# Shaping a minibinder to a bacterial putative pterin-4-alpha-carbinolamine dehydratase

Target sequence: MTLKEKTCIPCKEGIDPLQKEHYSPLLSQLEHGWNVVDEKYLEKTFLFKNFEIALEFTNRIGEIAENEGHHPDIFLSWGKVVVTLFTHKINGLSESDFILASKLEAPFQECQN

Starting minibinder, 64 residues: GFLSRSERIIIEDDGEDGEDRGSIEAVFRPEDAASEAELRRMARRFLARARRIMKHARIRIEIR

Predicted starting complex, target first:
């Protein structure tokens, strides 16, 4: 079962965030451009030809996040959307961060058309 | 554009309380619309749609 076929699961309190040896295999399953920042945030910059398309992408990934019950931090500007994923309950990365990230490629491809 | 470089309009909407809230920060520029009135309408429509989709997100819109 690939990451995008999984469902985000709420993290239990007190569980340690994923460390590099555990999140690196998950990161390698993602499309290019995803990076781990400070061993704590999973982030990608999505580029578009104009503001209207970037805005539509923002709305589409919002729908996915709501359906998964796991929500990113989104920065929308002209032709650019920066998505940052983080599991607040454990103050770090969880598998759900990577599962959600894996689901964003489809709307990205759809918005590029 | 129709706004000076030093003028900024900030719209904040805190959303419903919760543990997994997320956030949206959006920057709208004068060149994104034909007029200030149109730019404000775009921002309000975006806010309304984003809020319908993400009930908990903290939303901040900046018009520069």
């Amino acid at each position: 079962m690939t990451l995008k076929e999984k469902t985000c699961i709420p993290c239990k309190e007190g569980i340690d965030p994923l460390q590099k040896e555990h999140y690196s295999p998950l990161l390698s399953q993602l499309e290019h451009g995803w990076n781990v920042v400070d061993e704590k945030y999973l982030e990608k910059t999505f580029l578009f030809k104009n503001f209207e398309i970037a805005l539509e992408f923002t709305n589409r990934i919002g729908e996915i996040a709501e359906n998964e019950g796991h929500h990113p931090d989104i920065f929308l500007s002209w032709g650019k959307v920066v998505v940052t994923l983080f599991t607040h309950k454990i103050n770090g990365l969880s598998e759900s961060d990577f599962i959600l990230a894996s689901k964003l490629e489809a709307p990205f491809q759809e918005c590029q058309n | 554009g129709f706004l000076s470089r030093s003028e900024r309009i900030i719209i904040e909407d805190d959303g419903e309380d919760g543990e997994d809230r997320g956030s949206i920060e959006a920057v709208f520029r004068p060149e994104d619309a034909a007029s200030e009135a149109e730019l404000r309408r775009m921002a309000r429509r975006f806010l309304a749609r984003a809020r319908r989709i993400m009930k908990h997100a903290r939303i901040r819109i900046e018009i520069r």

The site on the dehydratase comprised an exposed strand (D73 to S77), a neighbouring helix (F51 to E66) and loops bearing H70, H71, H88 and K89. The binder paired its second strand with the target strand, laid its helix against the target helix and reached the loops with its own E19 and D20.

All structures and outcomes here were computed, not measured, and real binding may differ.

## Mutant 1

G22M and A26L changed the binder's pairing strand, and D32M the following loop. G22 had grazed target H71, P72 and D73, A26 had touched target L76, and D32 target F51. Computed binding went down. M22 reached the target helix, but binder S23 lost hydrogen bonds to target P72 and D73, suggesting that the added bulk disturbed strand pairing.

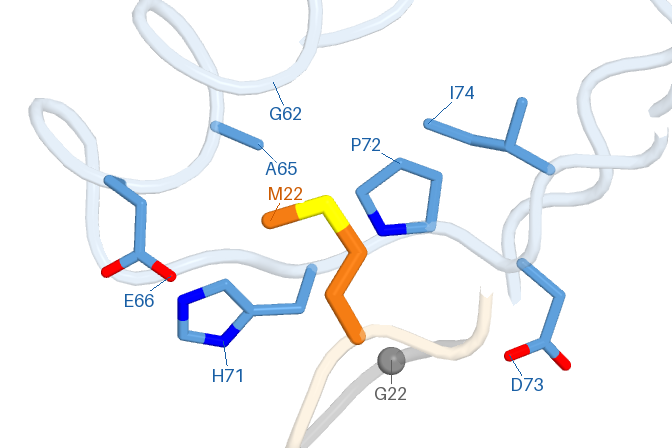
G22M near target G62, E66, H71 and I74, with the old side chain gray, the new one orange and target residues blue. The close-ups each come from a single predicted structure, whose polar contacts are dashed; the description keeps to bonds found in a majority of the models.

## Mutant 2

The binder helix received F46I, R49V and I53V. F46 had contacted target L55, T58 and L76, R49 target E56 and N59, and I53 target N59, G62 and E63. Computed binding went up, making this the best design so far. I46 met target F51 and L76, V49 met target L55 and N59, and V53 kept its predecessor's partners. Smaller side chains may have seated the helix better.

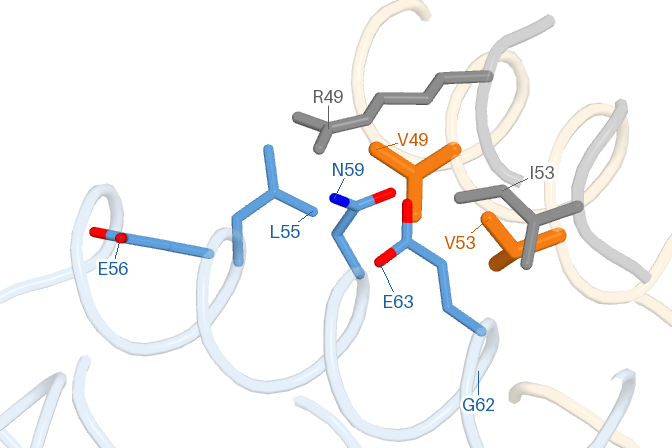
I53V and R49V beside target L55, E56, N59, G62 and E63.

## Mutant 3

A26V altered the strand residue touching target L76, and V53W the helix residue over target N59, G62 and E63. Computed binding fell sharply. V26 added target F51, but W53 retained only G62, probably fitting this shallow surface poorly.

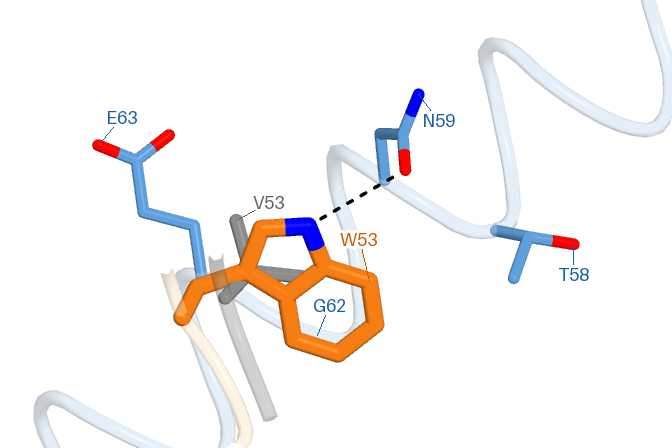
V53W with target T58, N59, G62 and E63.

## Mutant 4

V27W, M42W and R45Y introduced aromatic rings. Strand residue V27 had touched target F75 and L76; on the helix, M42 had met target F51, and R45 target E52 and L55. A large drop in computed binding followed. Y45 hydrogen-bonded to target N59, while neither tryptophan found new partners. Crowding, or losing the salt bridge to target E52, may have been responsible.

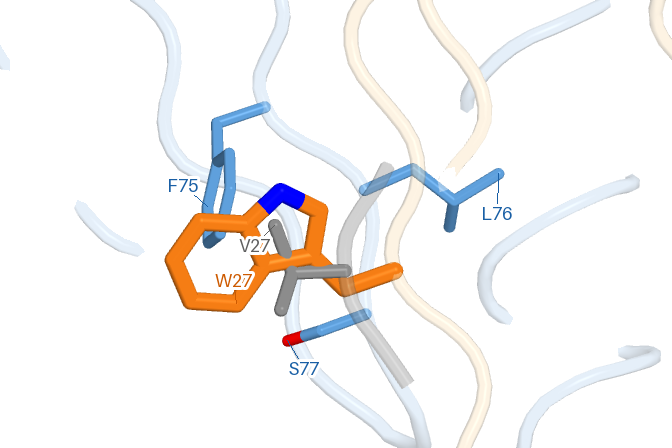
V27W beside target F75, L76 and S77.

## Mutant 5

In the binder helix, A50N accompanied V53W. A50 had lacked steady contacts, whereas V53 had covered target N59, G62 and E63. Computed binding went far down. N50 hydrogen-bonded to target N59, and W53 reached target G62, H71, P72 and I74, apparently displacing binder M54.

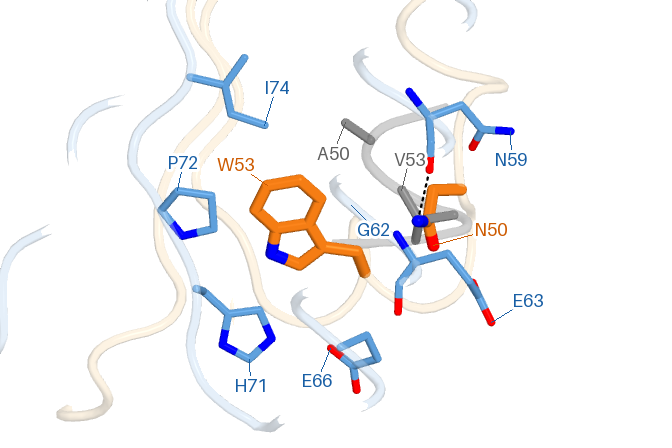
V53W and A50N near target N59, G62, H71 and I74.

## Mutant 6

V27E and F28H changed strand residues that had rested on target F75 and on F51 and S77, respectively; I46Y changed a helix contact with target F51 and L76. Computed binding dropped steeply, and the binder could not be placed reliably. Polar groups plausibly suited this hydrophobic patch badly.

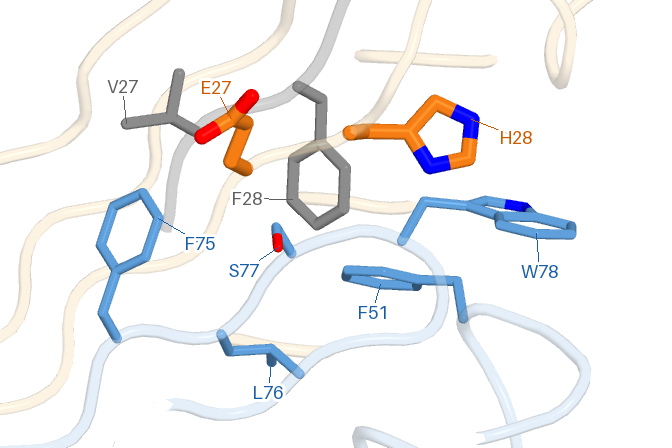
V27E and F28H with target F51, F75, S77 and W78.

## Mutant 7

R44E and A50N replaced binder helix residues without steady target contacts. Computed binding rose, and both swaps were kept. Neither new residue engaged the target steadily, so direct contacts did not explain the gain. Elsewhere, binder D20 exchanged target H88 for G69 and H70.

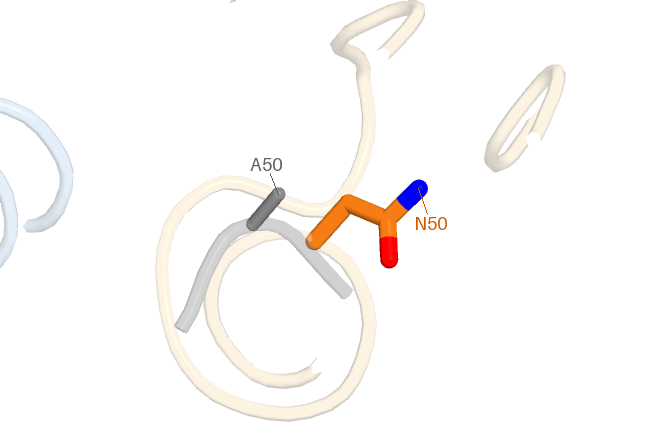
A50N, with no target residue close enough to draw.

## Mutant 8

This mutant combined S23H, D32M and M42I. Strand residue S23 had hydrogen-bonded to target P72, D73 and I74, loop residue D32 had touched target W78, and helix residue M42 target F51. Computed binding fell heavily, leaving no dependable pose. Losing serine's compact hydrogen bond to target D73 was one possible cause.

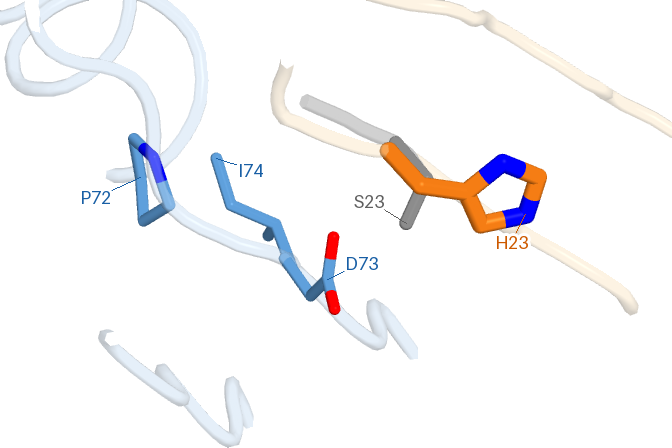
S23H beside target P72, D73 and I74.

## Mutant 9

E19I and D32A altered loop residues that had salt-bridged target K89 and touched target W78, respectively. G22E replaced the strand glycine skimming target H71, P72 and D73. Computed binding went down sharply, and the pose became uncertain. Removing a charge pair while adding an acid near target D73 may have spoiled the electrostatic match.

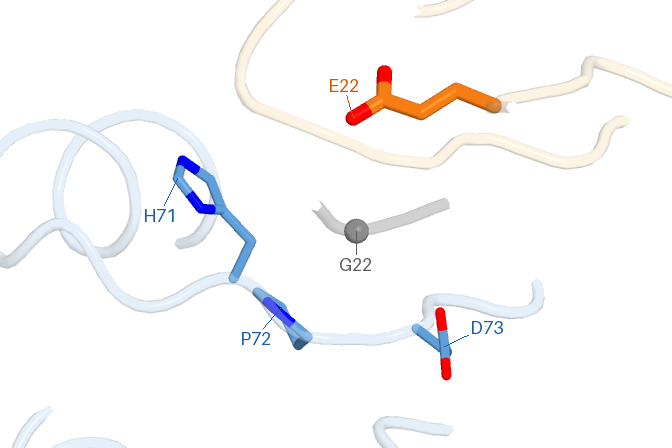
G22E laid onto the earlier pose, beside target H71, P72 and D73.

## Mutant 10

V53W was paired with the loop swap K55R. V53 had lain over target N59, G62 and E63, and K55 had made a backbone hydrogen bond to target E66. The loss in computed binding was large. R55 salt-bridged target E66, but binder H56 lost its backbone bond there and W53 left target N59. The new charge pair seemingly could not offset a poorer fit.

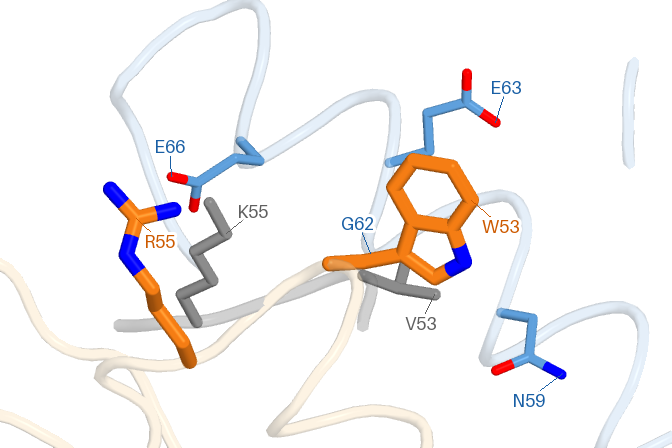
V53W and K55R with target N59, G62, E63 and E66.

## Mutant 11

The swaps were S6E, A26V and V49R. Loop residue S6 had no steady partner, strand residue A26 had touched target L76, and helix residue V49 had only brushed target L55 and N59. Computed binding went up, and all three were carried forward. V26 added target F51, while the restored R49 lay against target L55 and salt-bridged target E52, rather than its original E56. Either gain could have helped.

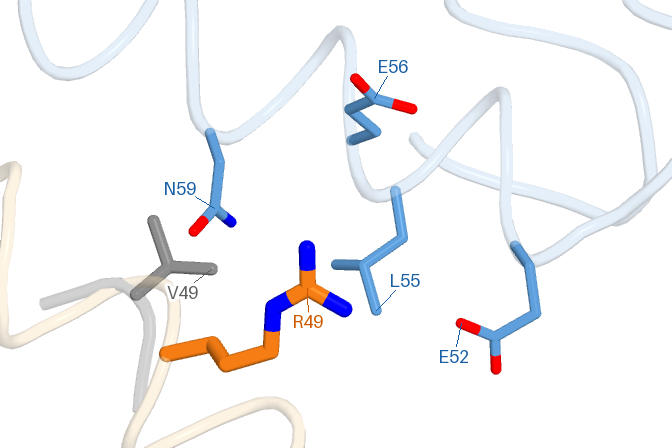
V49R among target E52, L55, E56 and N59.

## Mutant 12

V53W, M54L and K55R spanned the end of the binder helix. V53 had touched target N59 and E63, M54 target G62 and H71, and K55 target E66. Computed binding plunged. W53 took over target G62, E66 and H71, while L54 and R55 disengaged and binder E19 lost its salt bridge. The ring appeared to compete with its neighbours.

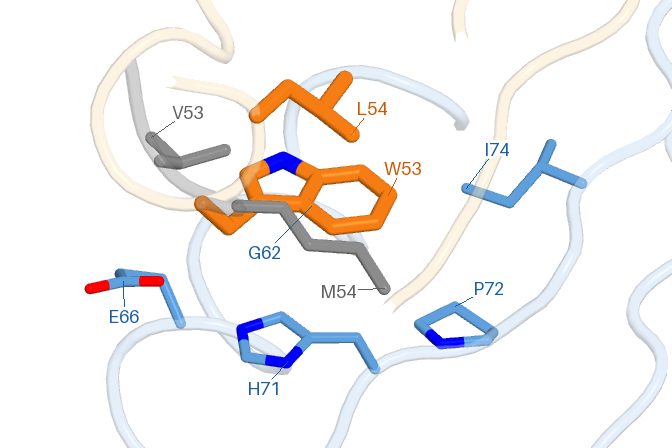
V53W and M54L near target G62, E66 and H71, with the old binder laid onto the new pose.

## Mutant 13

I24N and E25L changed the pairing strand, and K55P the loop contacting target E66. I24 had touched target T58 and I74, while E25 had lain along target I74, F75 and L76. Computed binding fell far, with no trustworthy placement. Burying a polar asparagine or stiffening the loop with proline could each have been costly.

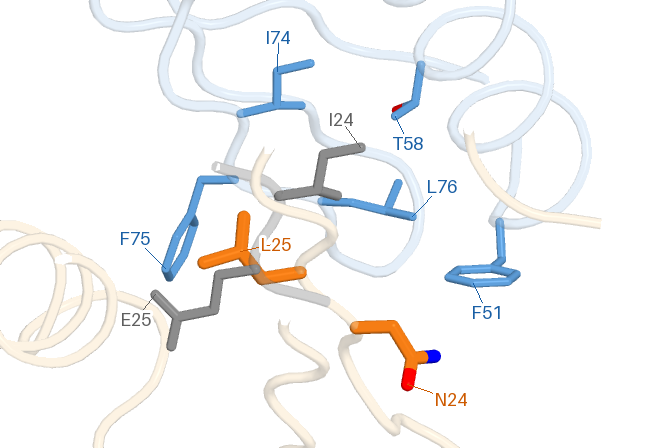
E25L and I24N near target T58, I74, F75 and L76.

## Mutant 14

S4A, at a loop position without steady contacts, accompanied the helix reversions I46F and V53I. I46 had touched target F51 and L55, and V53 target N59 and E63. Computed binding went down. F46 traded target F51 for L76 and I53 added target G62, but binder R49 lost target E52 and L55. The larger residues may have unsettled the helix.

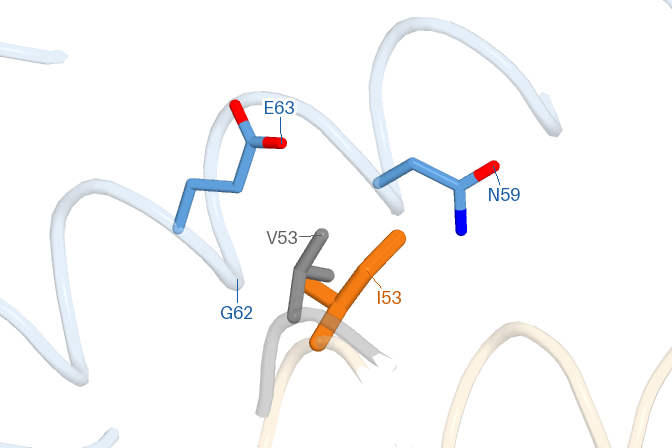
V53I beside target N59, G62 and E63.

## Mutant 15

The same peripheral S4A swap came with V53W, replacing the valine on target N59 and E63. Computed binding dropped greatly, and no reliable pose emerged. Tryptophan was the likelier cause, since S4 had no steady target contact.

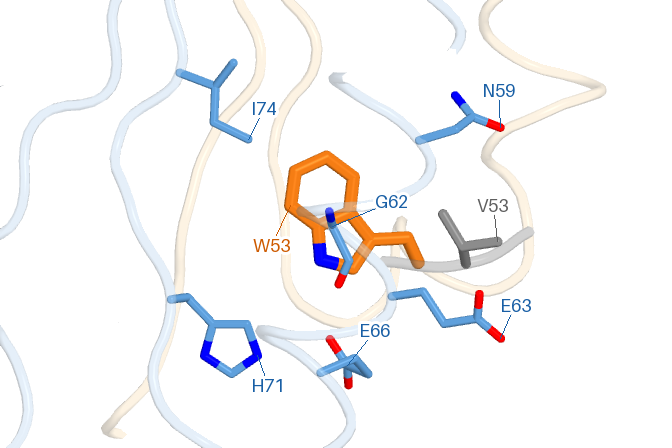
V53W laid onto the earlier pose, near target N59, G62, E63 and H71.

## Mutant 16

I24Y and E25V replaced strand residues that together had contacted target T58 and I74 to L76; H56R replaced a loop residue holding target E66 and H71. Computed binding went far down. Y24 kept only target I74, V25 lost the backbone pairing, and R56 had no steady partner. Both the strand and the loop had apparently loosened.

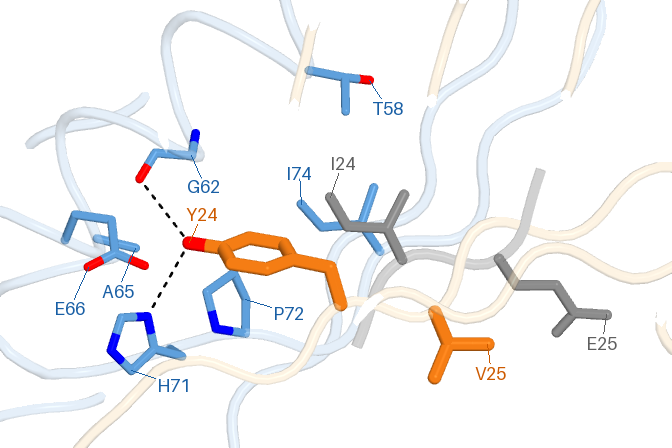
I24Y and E25V near target T58, I74, F75 and L76.

## Mutant 17

D20E, E25Q and V53L were chemically conservative swaps. Loop residue D20 had engaged target G69, H70 and H71, E25 the target strand, and V53 target N59 and E63. Computed binding fell steeply. Q25 and L53 preserved their contacts, but E20 kept only part of the loop network, suggesting that glutamate was too long.

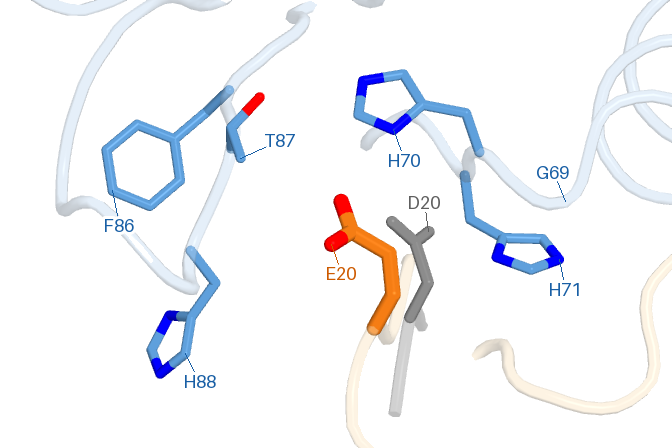
D20E with target G69, H70, H71 and H88.

## Mutant 18

A34L changed a loop residue lacking steady contacts, and V53W the helix contact with target N59 and E63. Computed binding went down by a wide margin. The pose shifted as W53 reached target G62, E66, H71, P72 and I74, and binder E19 and R49 lost their salt bridges. Accommodating the ring probably pulled those pairs apart.

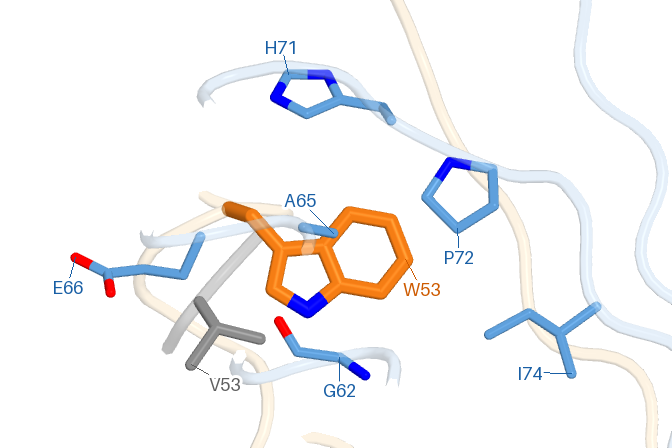
V53W near target G62, E66, H71 and I74, with the old binder laid onto the new pose.

## The best design and what the target wants

Mutant 11 was best overall, with computed binding far above the start. Its net swaps were S6E, A26V, R44E, F46I, A50N and I53V.

Final sequence: GFLSREERIIIEDDGEDGEDRGSIEVVFRPEDAASEAELRRMAERILARNRRVMKHARIRIEIR

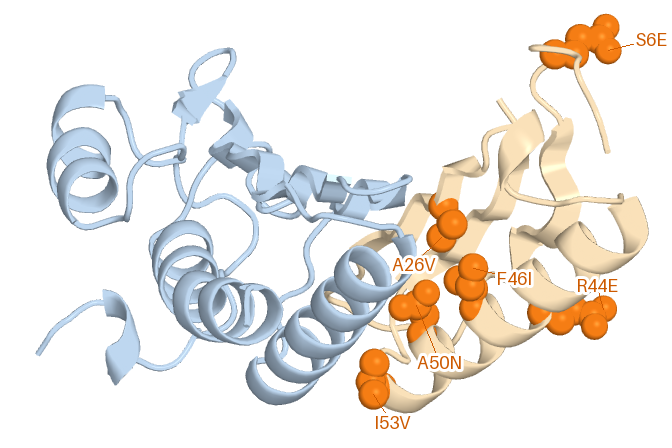
The final complex, with the target pale blue, the binder pale orange and side chains that differ from the start as orange spheres.

The predictions favored a binder strand, S23 to V27, paired with target P72 to L76. Hydrophobic I24, V26, V27, F28 and I46 covered the patch formed by target F51, L55 and I74 to L76. On the binder helix, R49 paired with target E52, N50 hydrogen-bonded to target N59, and a compact valine suited position 53. In the binder loops, E19 met target K89, the short acid D20 engaged target H70 and H71, and M54 to H56 held target G62, E66 and H71.

The predictions disfavored mutants with bulk at binder positions 22 and 23, polar groups in the hydrophobic patch, or a longer acid at position 20, although no swap was tested alone. The most consistent warning was tryptophan at position 53: every mutant carrying it had much lower computed binding, even when the ring itself gained contacts.